# Mutating a nanobody against a 2OG-Fe dioxygenase family protein

The target is a 2OG-Fe dioxygenase family protein from Paenibacillus mucilaginosus.

Target sequence: MVRRHVRPPRAGERLGHQDHQYRILAKPQEAGLPTPEGIHRDGTTFILTFLIERCSIEGGETGIYSLNREPIGRLTLAEPMDCIIGDDRRTMHGVTPVTLRPGAESGYRDVLIAAFTKIPRGND

Starting nanobody, numbered sequentially along the chain: QVKLEESGGGLVQAGGSLRLSCAASERLFDGDAMAWFRQAPGAEREFVAVIFNFIDMPYYADSVKGRFTISRDNAKVTVYLQMNNLKREDTAVYFCAVTKGYYVSTREKYYAYWGQGTQVTVSS

Folding the sequences together gives this model.
């Protein structure tokens, strides 16, 4: 996994947040594991996952599940800036392994992950 | 089933401003997003702007950045599109749309609910 720093979303937000860019590598005979812990919750309020790029890979499908582990949806981020919203209070999520396309010698999935923790509002 | 109703369209001079509104028939969840698309005569429907429901984080098509502003009123389940410095090429039917299920995209196929559209015509 290669980590890069990306500029966070701009002002107007009432949430504390952190952004990290991740590259998950796929190699011959070694799948990349975007969520090695499987289906999980991250302990934040919301997690945004933006696709930056897919290169020479298959897989990397996001599953979204209820807290009872019932499937809500499955989506593969396909185009740059497609985004999946993780509502960590109400859902769990996991991403399938990424594997090389036939004939490729290396590949990767790059995403920006923005995690937001809700801060109590003073003026509701 | 979410119903969406656009309003605020009309005829406006080039360089002028117009504000569109879209009211949803029910409260949207934090995992939802509302967007504007537009369709010029003889063209495919194209993305204009989207805003996440849980956070004020807008995203725009390049053709409207700096001129259009998307915003929302959580108490009324309404999204707005403020259109400034309008150009002849902004003439189109503008549609409000909602994606549900924790996915946001610039591609129309991921939006589950659509309004009927409101005409915006920009004269020379």
């Amino acid at each position: 996994m290669v980590r890069r720093h990306v500029r966070p979303p701009r002002a107007g937000e009432r949430l504390g947040h952190q952004d990290h860019q991740y590259r998950i590598l796929a190699k011959p005979q070694e799948a990349g594991l975007p969520t090695p812990e499987g289906i999980h919750r991250d302990g934040t309020t919301f997690i945004l996952t933006f696709l930056i790029e897919r290169c020479s890979i298959e897989g990397g499908e996001t599953g979204i599940y209820s807290l009872n582990r019932e499937p809500i949806g499955r989506l593969t981020l396909a185009e740059p800036m497609d985004c999946i919203i993780g509502d960590d209070r109400r859902t769990m999520h996991g991403v399938t392994p990424v594997t090389l396309r036939p004939g490729a010698e290396s590949g990767y999935r790059d995403v920006l992950i923005a995690a937001f923790t809700k801060i109590p509002r003073g003026n509701d | 089933q979410v119903k969406l109703e656009e309003s605020g369209g009309g005829l406006v001079q080039a360089g002028g401003s117009l504000r569109l509104s879209c009211a949803a028939s029910e409260r949207l969840f934090d995992g939802d997003a509302m967007a504007w698309f537009r369709q010029a005569p003889g063209a495919e429907r194209e993305f204009v702007a989207v805003i996440f429901n849980f956070i004020d984080m807008p995203y725009y098509a390049d053709s409207v950045k700096g001129r259009f502003t998307i915003s929302r009123d959580n108490a009324k389940v309404t999204v707005y599109l403020q259109m400034n410095n309008l150009k002849r090429e902004d003439t189109a039917v503008y549609f409000c749309a909602v994606t549900k299920g924790y996915y946001v995209s610039t591609r129309e196929k991921y939006y589950a609910y659509w309004g009927q559209g409101t005409q915006v015509t920009v004269s020379s």

All structures and binding effects described here come from computation, not from experiment.

## Met57 to Leu and Thr106 to Arg

Binder Met57, in CDR2, rests against target Phe50, while Thr106, in CDR3, grazes target Asp82. What happens when they become Leu and Arg?

Result: Predicted binding is stronger, and this candidate becomes the parent sequence. Leu57 only brushes target Leu48 and Phe50, Arg106 still grazes Asp82, and binder Arg107 loses its salt bridge to Asp82. These contacts do not explain the gain, and neither mutation can be credited alone.

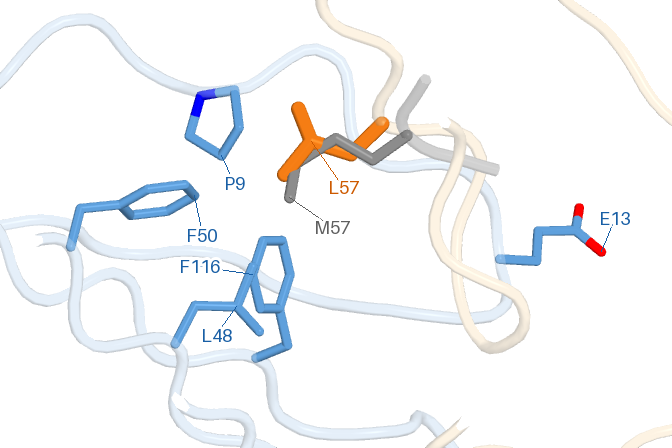
Met57 to Leu near target Leu48 and Phe50, with the old side chain gray, the new one orange and target residues blue. In every panel, a dashed line is a polar contact in that particular model; the text goes by what most predictions agree on, which may be fewer bonds.

## Tyr110 to Glu

Binder Tyr110, in CDR3, lightly touches target Ala78 and Asp82. How does Glu compare?

Result: Predicted binding is about the same, so the parent sequence stays. Glu110 makes no lasting contact, and binder Arg107 switches its salt bridge from target Glu79 to Asp82. The ring probably contributes little.

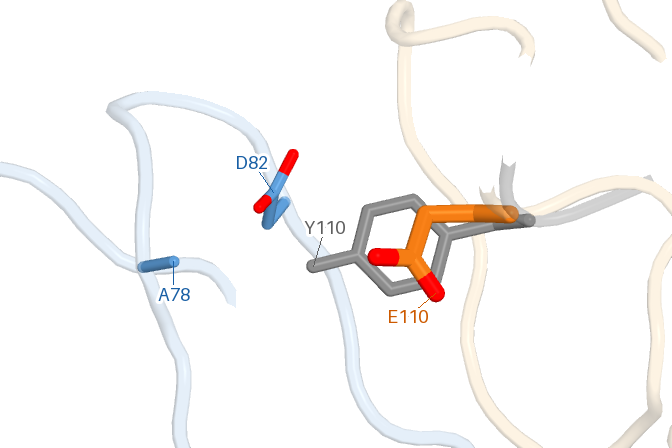
Tyr110 to Glu, with target Ala78 and Asp82.

## Gly31 to Thr and Arg106 to Leu

Binder Gly31, in CDR1, just reaches target Ile85, and Arg106 grazes target Asp82. What do Thr and Leu do in their places?

Result: The candidate is predicted to bind worse and is dropped. Thr31 packs against Ile85, while Leu106 brushes target Met81 and Asp82. Removing a positive charge near an acidic patch may be costly, though this pair cannot separate the two effects.

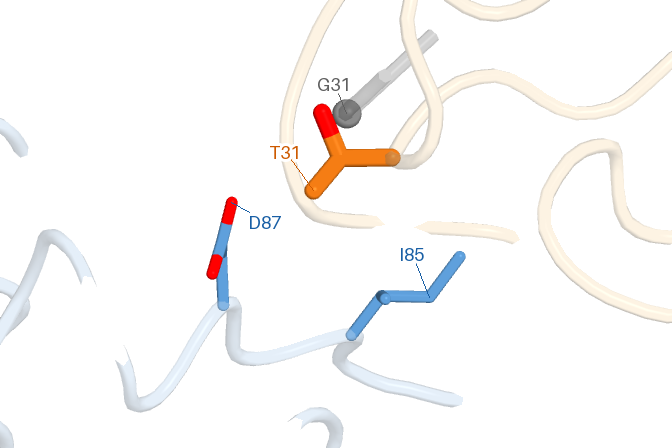
Gly31 to Thr, with target Ile85 and Asp87.

## Phe52 to Trp

Binder Phe52, in CDR2, sits on target Leu48, Phe50, Cys83 and Ile85, a hydrophobic patch of strand residues. How does the larger Trp fare?

Result: The predicted effect is negative, and Phe52 stays. Trp keeps three of those partners but loses Leu48, suggesting that its double ring fits the patch less well.

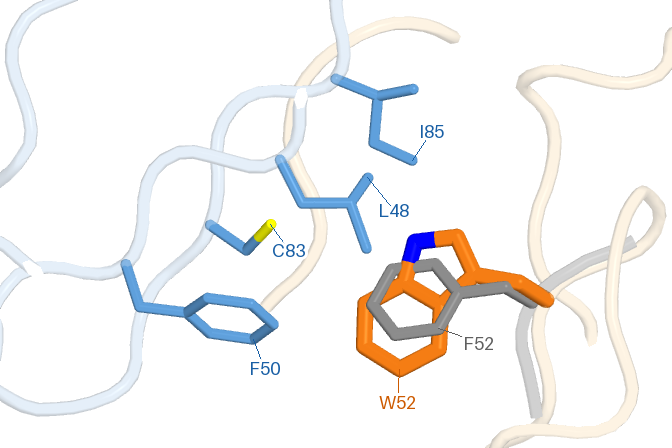
Phe52 to Trp, with target Leu48, Phe50, Cys83 and Ile85.

## Lys109 to Glu and Tyr110 to Glu

In the binder's CDR3, Lys109 has no consistent contact and Tyr110 skims target Ala78 and Asp82. What if both become Glu?

Result: Predicted binding hardly changes, and neither mutation is kept. Neither Glu settles against the target, and binder Arg107 again trades target Glu79 for Asp82. Both positions seem peripheral enough to tolerate negative charge.

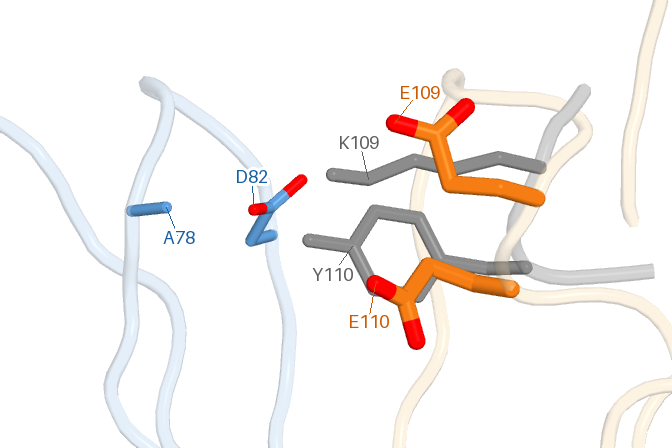
Lys109 to Glu and Tyr110 to Glu, with target Ala78 and Asp82.

## Phe54 to Pro

Binder Phe54, in CDR2, lies against target Phe46, Leu48 and Phe116. What follows from putting Pro here?

Result: This is a predicted loss, so Phe54 remains. Pro reaches only Phe46, and the binder shifts. Binder Ile55 exchanges target Leu15 for Phe46, and binder Tyr59 meets target Met81. Losing the aromatic surface probably matters, and Pro may also constrain the loop.

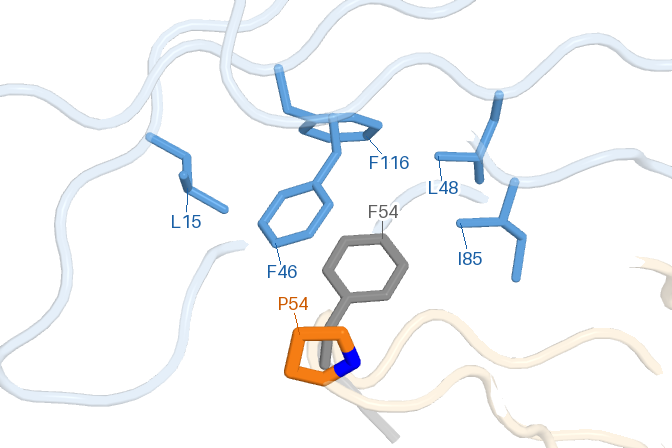
Phe54 to Pro, with target Phe46, Leu48 and Phe116.

## Val104 to Met

Binder Val104, in CDR3, forms a backbone hydrogen bond with target Cys83 and leans on target Ile85. What does the longer Met do?

Result: Met is predicted to impair binding and is not kept. The backbone bond survives, but the side chain moves from Ile85 to Cys83 and the binder repositions. Binder Tyr59 gains target Phe50 and Met81, and binder Tyr102 gains target Ile72. However, binder Tyr103 loses its hold on the target loop at Thr76, Leu77 and Ala78. Compact Val likely helps keep CDR3 seated.

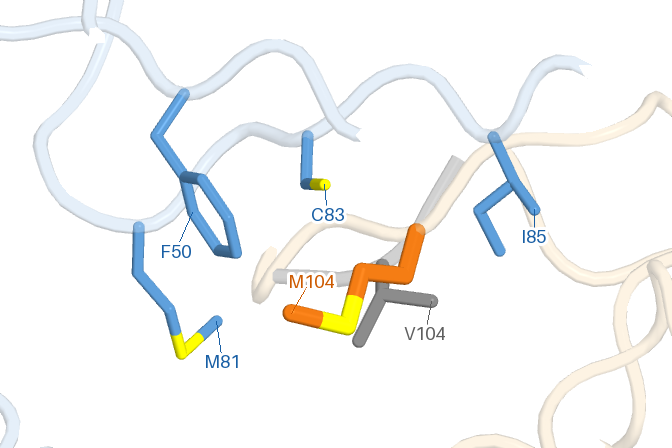
Val104 to Met, with target Phe50, Met81, Cys83 and Ile85.

## Phe54 to Leu

The ring of binder Phe54 contacts target Phe46, Leu48 and Phe116. How does Leu, hydrophobic but not aromatic, compare?

Result: Predicted binding is weaker, and the parent sequence stands. Like Pro, Leu retains only Phe46, which suggests that this position needs a large ring as well as hydrophobicity.

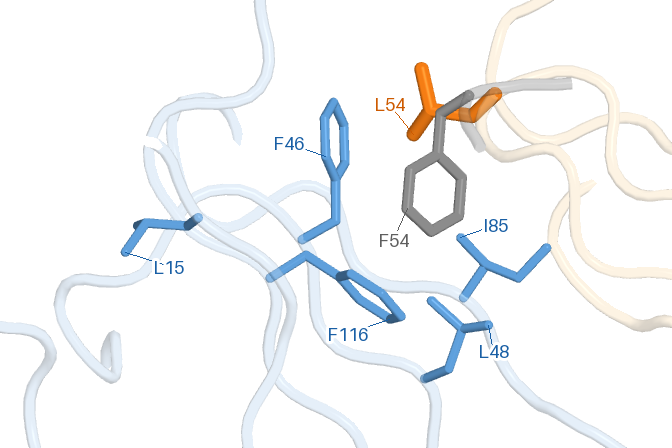
Phe54 to Leu, with target Phe46, Leu48 and Phe116.

## Gly31 to Thr

Binder Gly31 makes only glancing contact with target Ile85. What does Thr do when Arg106 is left in place?

Result: The candidate is predicted to bind better and becomes the parent sequence. Thr31 packs against target Ile85 and Asp87, probably filling space that Gly leaves empty, and binder Tyr102 gains target Ile72. This points to Arg106 to Leu as the source of the earlier pair's predicted loss.

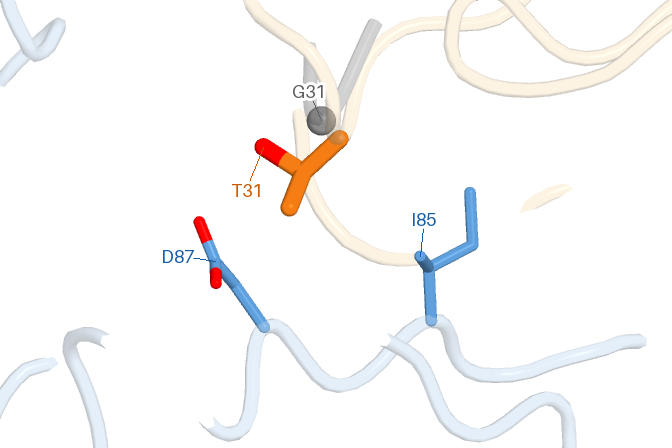
Gly31 to Thr, with target Ile85 and Asp87.

## Tyr103 to Arg

Binder Tyr103, in CDR3, nestles among target Leu75, Leu77, Asp82 and Ile84. It hydrogen bonds to Asp82 and to the target backbone at Thr76 and Ala78. What happens with Arg?

Result: The predicted effect is negative, so Tyr103 stays. Arg keeps only the Leu75 contact and the Thr76 bond, forming no salt bridge with Asp82. Tyr apparently suits this site by combining a packing ring with hydrogen bonding.

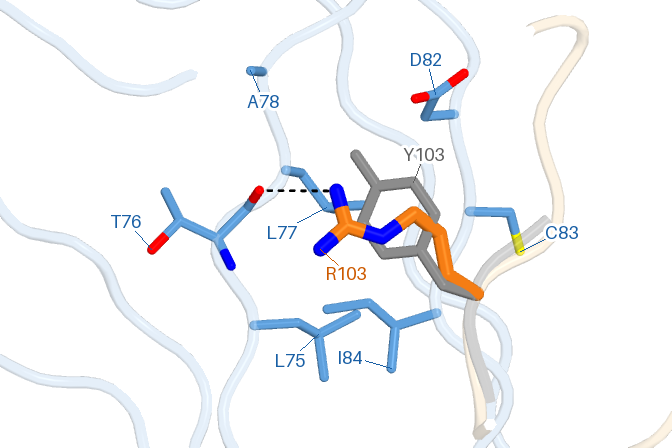
Tyr103 to Arg, with target Leu75, Thr76, Leu77, Ala78, Asp82 and Ile84.

## Phe29 to Leu and Phe52 to Ser

Binder Phe29, in CDR1, has no lasting contact, whereas Phe52 covers target Leu48, Phe50, Cys83 and Ile85. What if they become Leu and Ser?

Result: Predicted binding is far weaker, and the candidate is discarded. The binder cannot be placed reliably on the target, so its contacts are unknown. Small, polar Ser on the hydrophobic patch is the likelier cause, although neither mutation is tested alone.

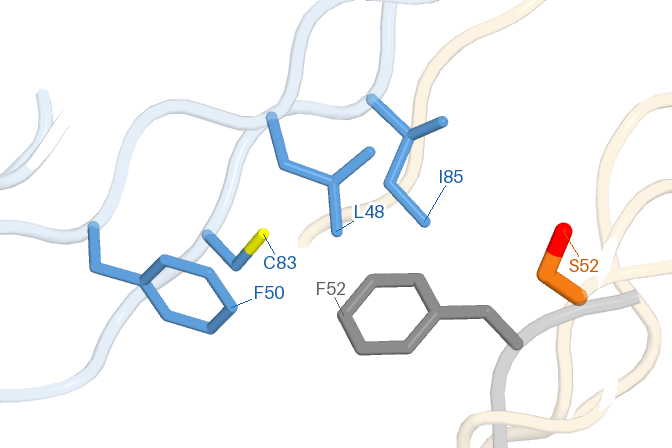
Phe52 to Ser, with target Leu48, Phe50, Cys83 and Ile85.

## Ile55 to Val and Glu108 to Pro

Binder Ile55, in CDR2, touches target Leu15 and Phe116, while Glu108, in CDR3, has no regular target partner. How do Val and Pro fare?

Result: The predicted effect is neutral, and neither is carried forward. Val55 keeps Phe116 but loses Leu15, and Pro108 finds no partner. That Leu15 contact may be dispensable.

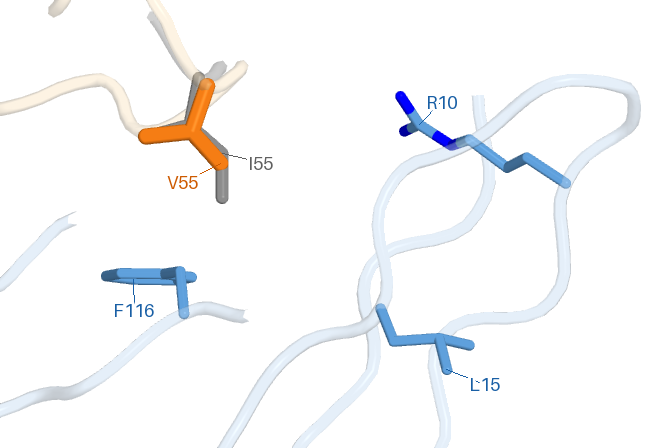
Ile55 to Val, with target Arg10, Leu15 and Phe116.

## Asn53 to Gln

Binder Asn53 lies between the two CDR2 phenylalanines without consistently touching the target. Does lengthening it to Gln matter?

Result: Predicted binding stays level, and Asn53 remains. Gln also makes no stable contact, so the extra length seems to offer nothing.

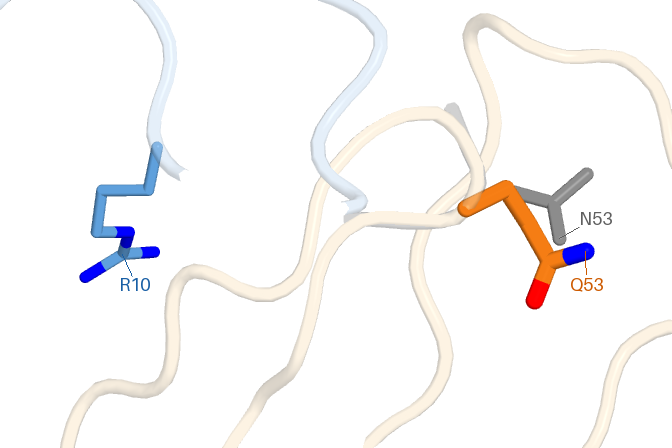
Asn53 to Gln, with target Arg10.

## Ile55 to Val

Binder Ile55 rests on target Leu15 and Phe116. What does Val do by itself?

Result: The candidate is predicted to bind about equally well, and Ile55 stays. Here Val holds both contacts, suggesting that either branched hydrophobic residue suffices.

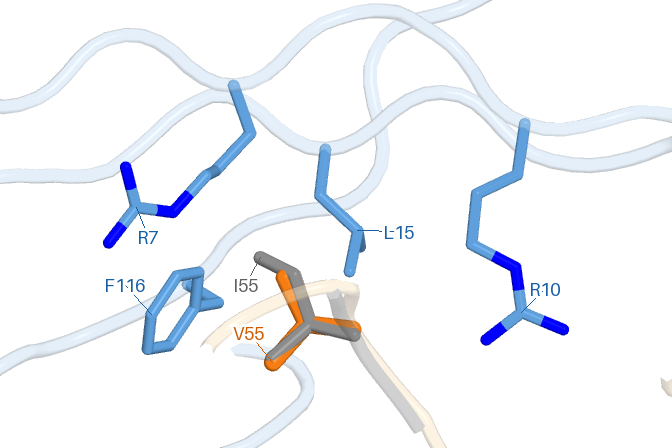
Ile55 to Val, with target Arg7, Arg10, Leu15 and Phe116.

## Tyr59 to Phe

Binder Tyr59, in CDR2, brushes target Met81. What comes of removing its hydroxyl?

Result: There is no clear predicted gain or loss, so Tyr59 is retained. Phe packs against target Phe50 and Met81, but closer contact here apparently adds little.

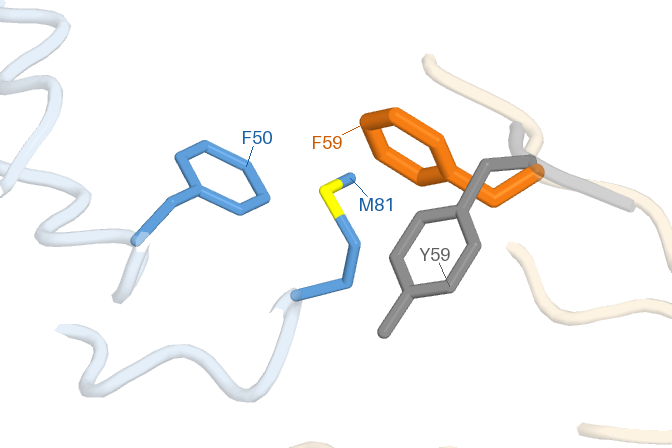
Tyr59 to Phe, with target Phe50 and Met81.

## Arg106 to Gly

Binder Arg106 grazes target Asp82. What happens when Gly removes the side chain?

Result: The mutation is predicted to impair binding and is dropped. Gly still grazes Asp82, binder Arg107 gains a salt bridge to Asp82, and binder Tyr103 loses its bond to the backbone of target Ala78. Since the Leu106 candidate also shows a predicted loss, Arg may help through its charge or by supporting the loop's shape.

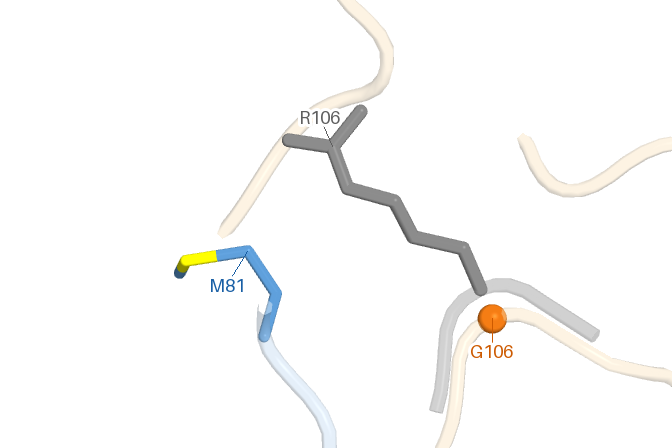
Arg106 to Gly, with target Met81.

## Phe29 to Ser

Binder Phe29 has no persistent target contact. How does small, polar Ser compare?

Result: Predicted binding is essentially unchanged, and Phe29 stays. Ser likewise makes no lasting contact. This tolerance supports Phe52 to Ser as the cause of the earlier large predicted loss.

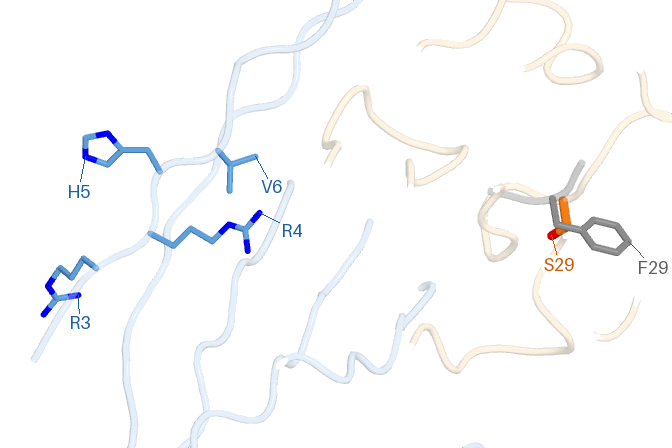
Phe29 to Ser, with target Arg3, Arg4, His5 and Val6.

## Phe54 to Tyr

In the parent sequence, binder Phe54 now contacts target Leu15, Phe46, Leu48, Ile85 and Phe116. What does adding a hydroxyl do?

Result: Predicted binding is similar, and Phe54 is kept. Tyr retains only Leu15 and Phe46 but hydrogen bonds to target Glu13. Binder Ile55 gains target Phe46 and Leu48, and binder Leu57 gains target Phe50, while binder Tyr102 and Val104 lose target Ile72 and Ile85, respectively. The gains and losses plausibly cancel.

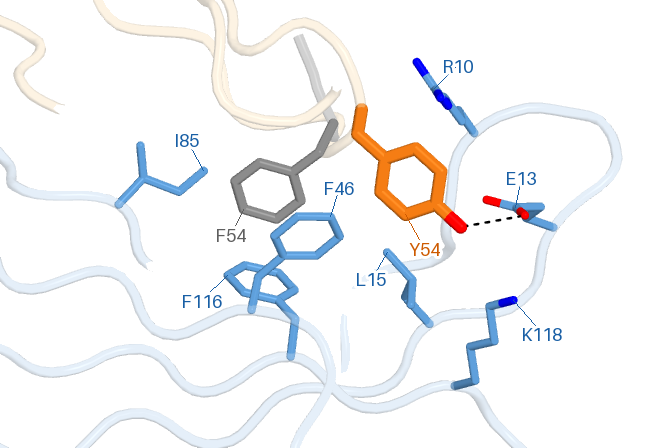
Phe54 to Tyr, with target Glu13, Leu15, Phe46, Ile85 and Phe116.

## What does this target want from a binder?

The best design carries Gly31 to Thr, Met57 to Leu and Thr106 to Arg. It is predicted to bind far better than the start, with moderate confidence in the modelled interface.

Final sequence: QVKLEESGGGLVQAGGSLRLSCAASERLFDTDAMAWFRQAPGAEREFVAVIFNFIDLPYYADSVKGRFTISRDNAKVTVYLQMNNLKREDTAVYFCAVTKGYYVSRREKYYAYWGQGTQVTVSS

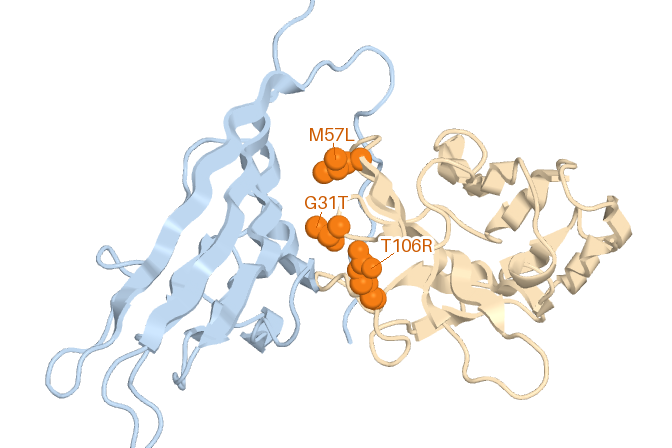
The final complex, with the target pale blue, the binder pale orange and the mutated side chains Thr31, Leu57 and Arg106 as orange spheres.

The predictions favor hydrophobic cover for the target strands around Phe46, Leu48, Phe50, Ile85 and Phe116. The binder supplies it with Phe at 52, Phe or Tyr at 54, and Ile or Val at 55. Thr at 31 adds packing against target Ile85 and Asp87.

In CDR3, binder Tyr102 and a compact Val104 pair with the target backbone at Ile85 and Cys83, while Tyr103 both packs and hydrogen bonds. Binder Ser105 and Arg107 engage the acidic target residues Asp82 and Glu79, and Arg is favored at 106 despite little direct contact.

The predictions argue against Trp and probably Ser at binder position 52, Pro or Leu at 54, Arg at 103, Met at 104, and Gly and probably Leu at 106. The mutations tried at 29, 53, 59 and 108 to 110 appear to make little difference.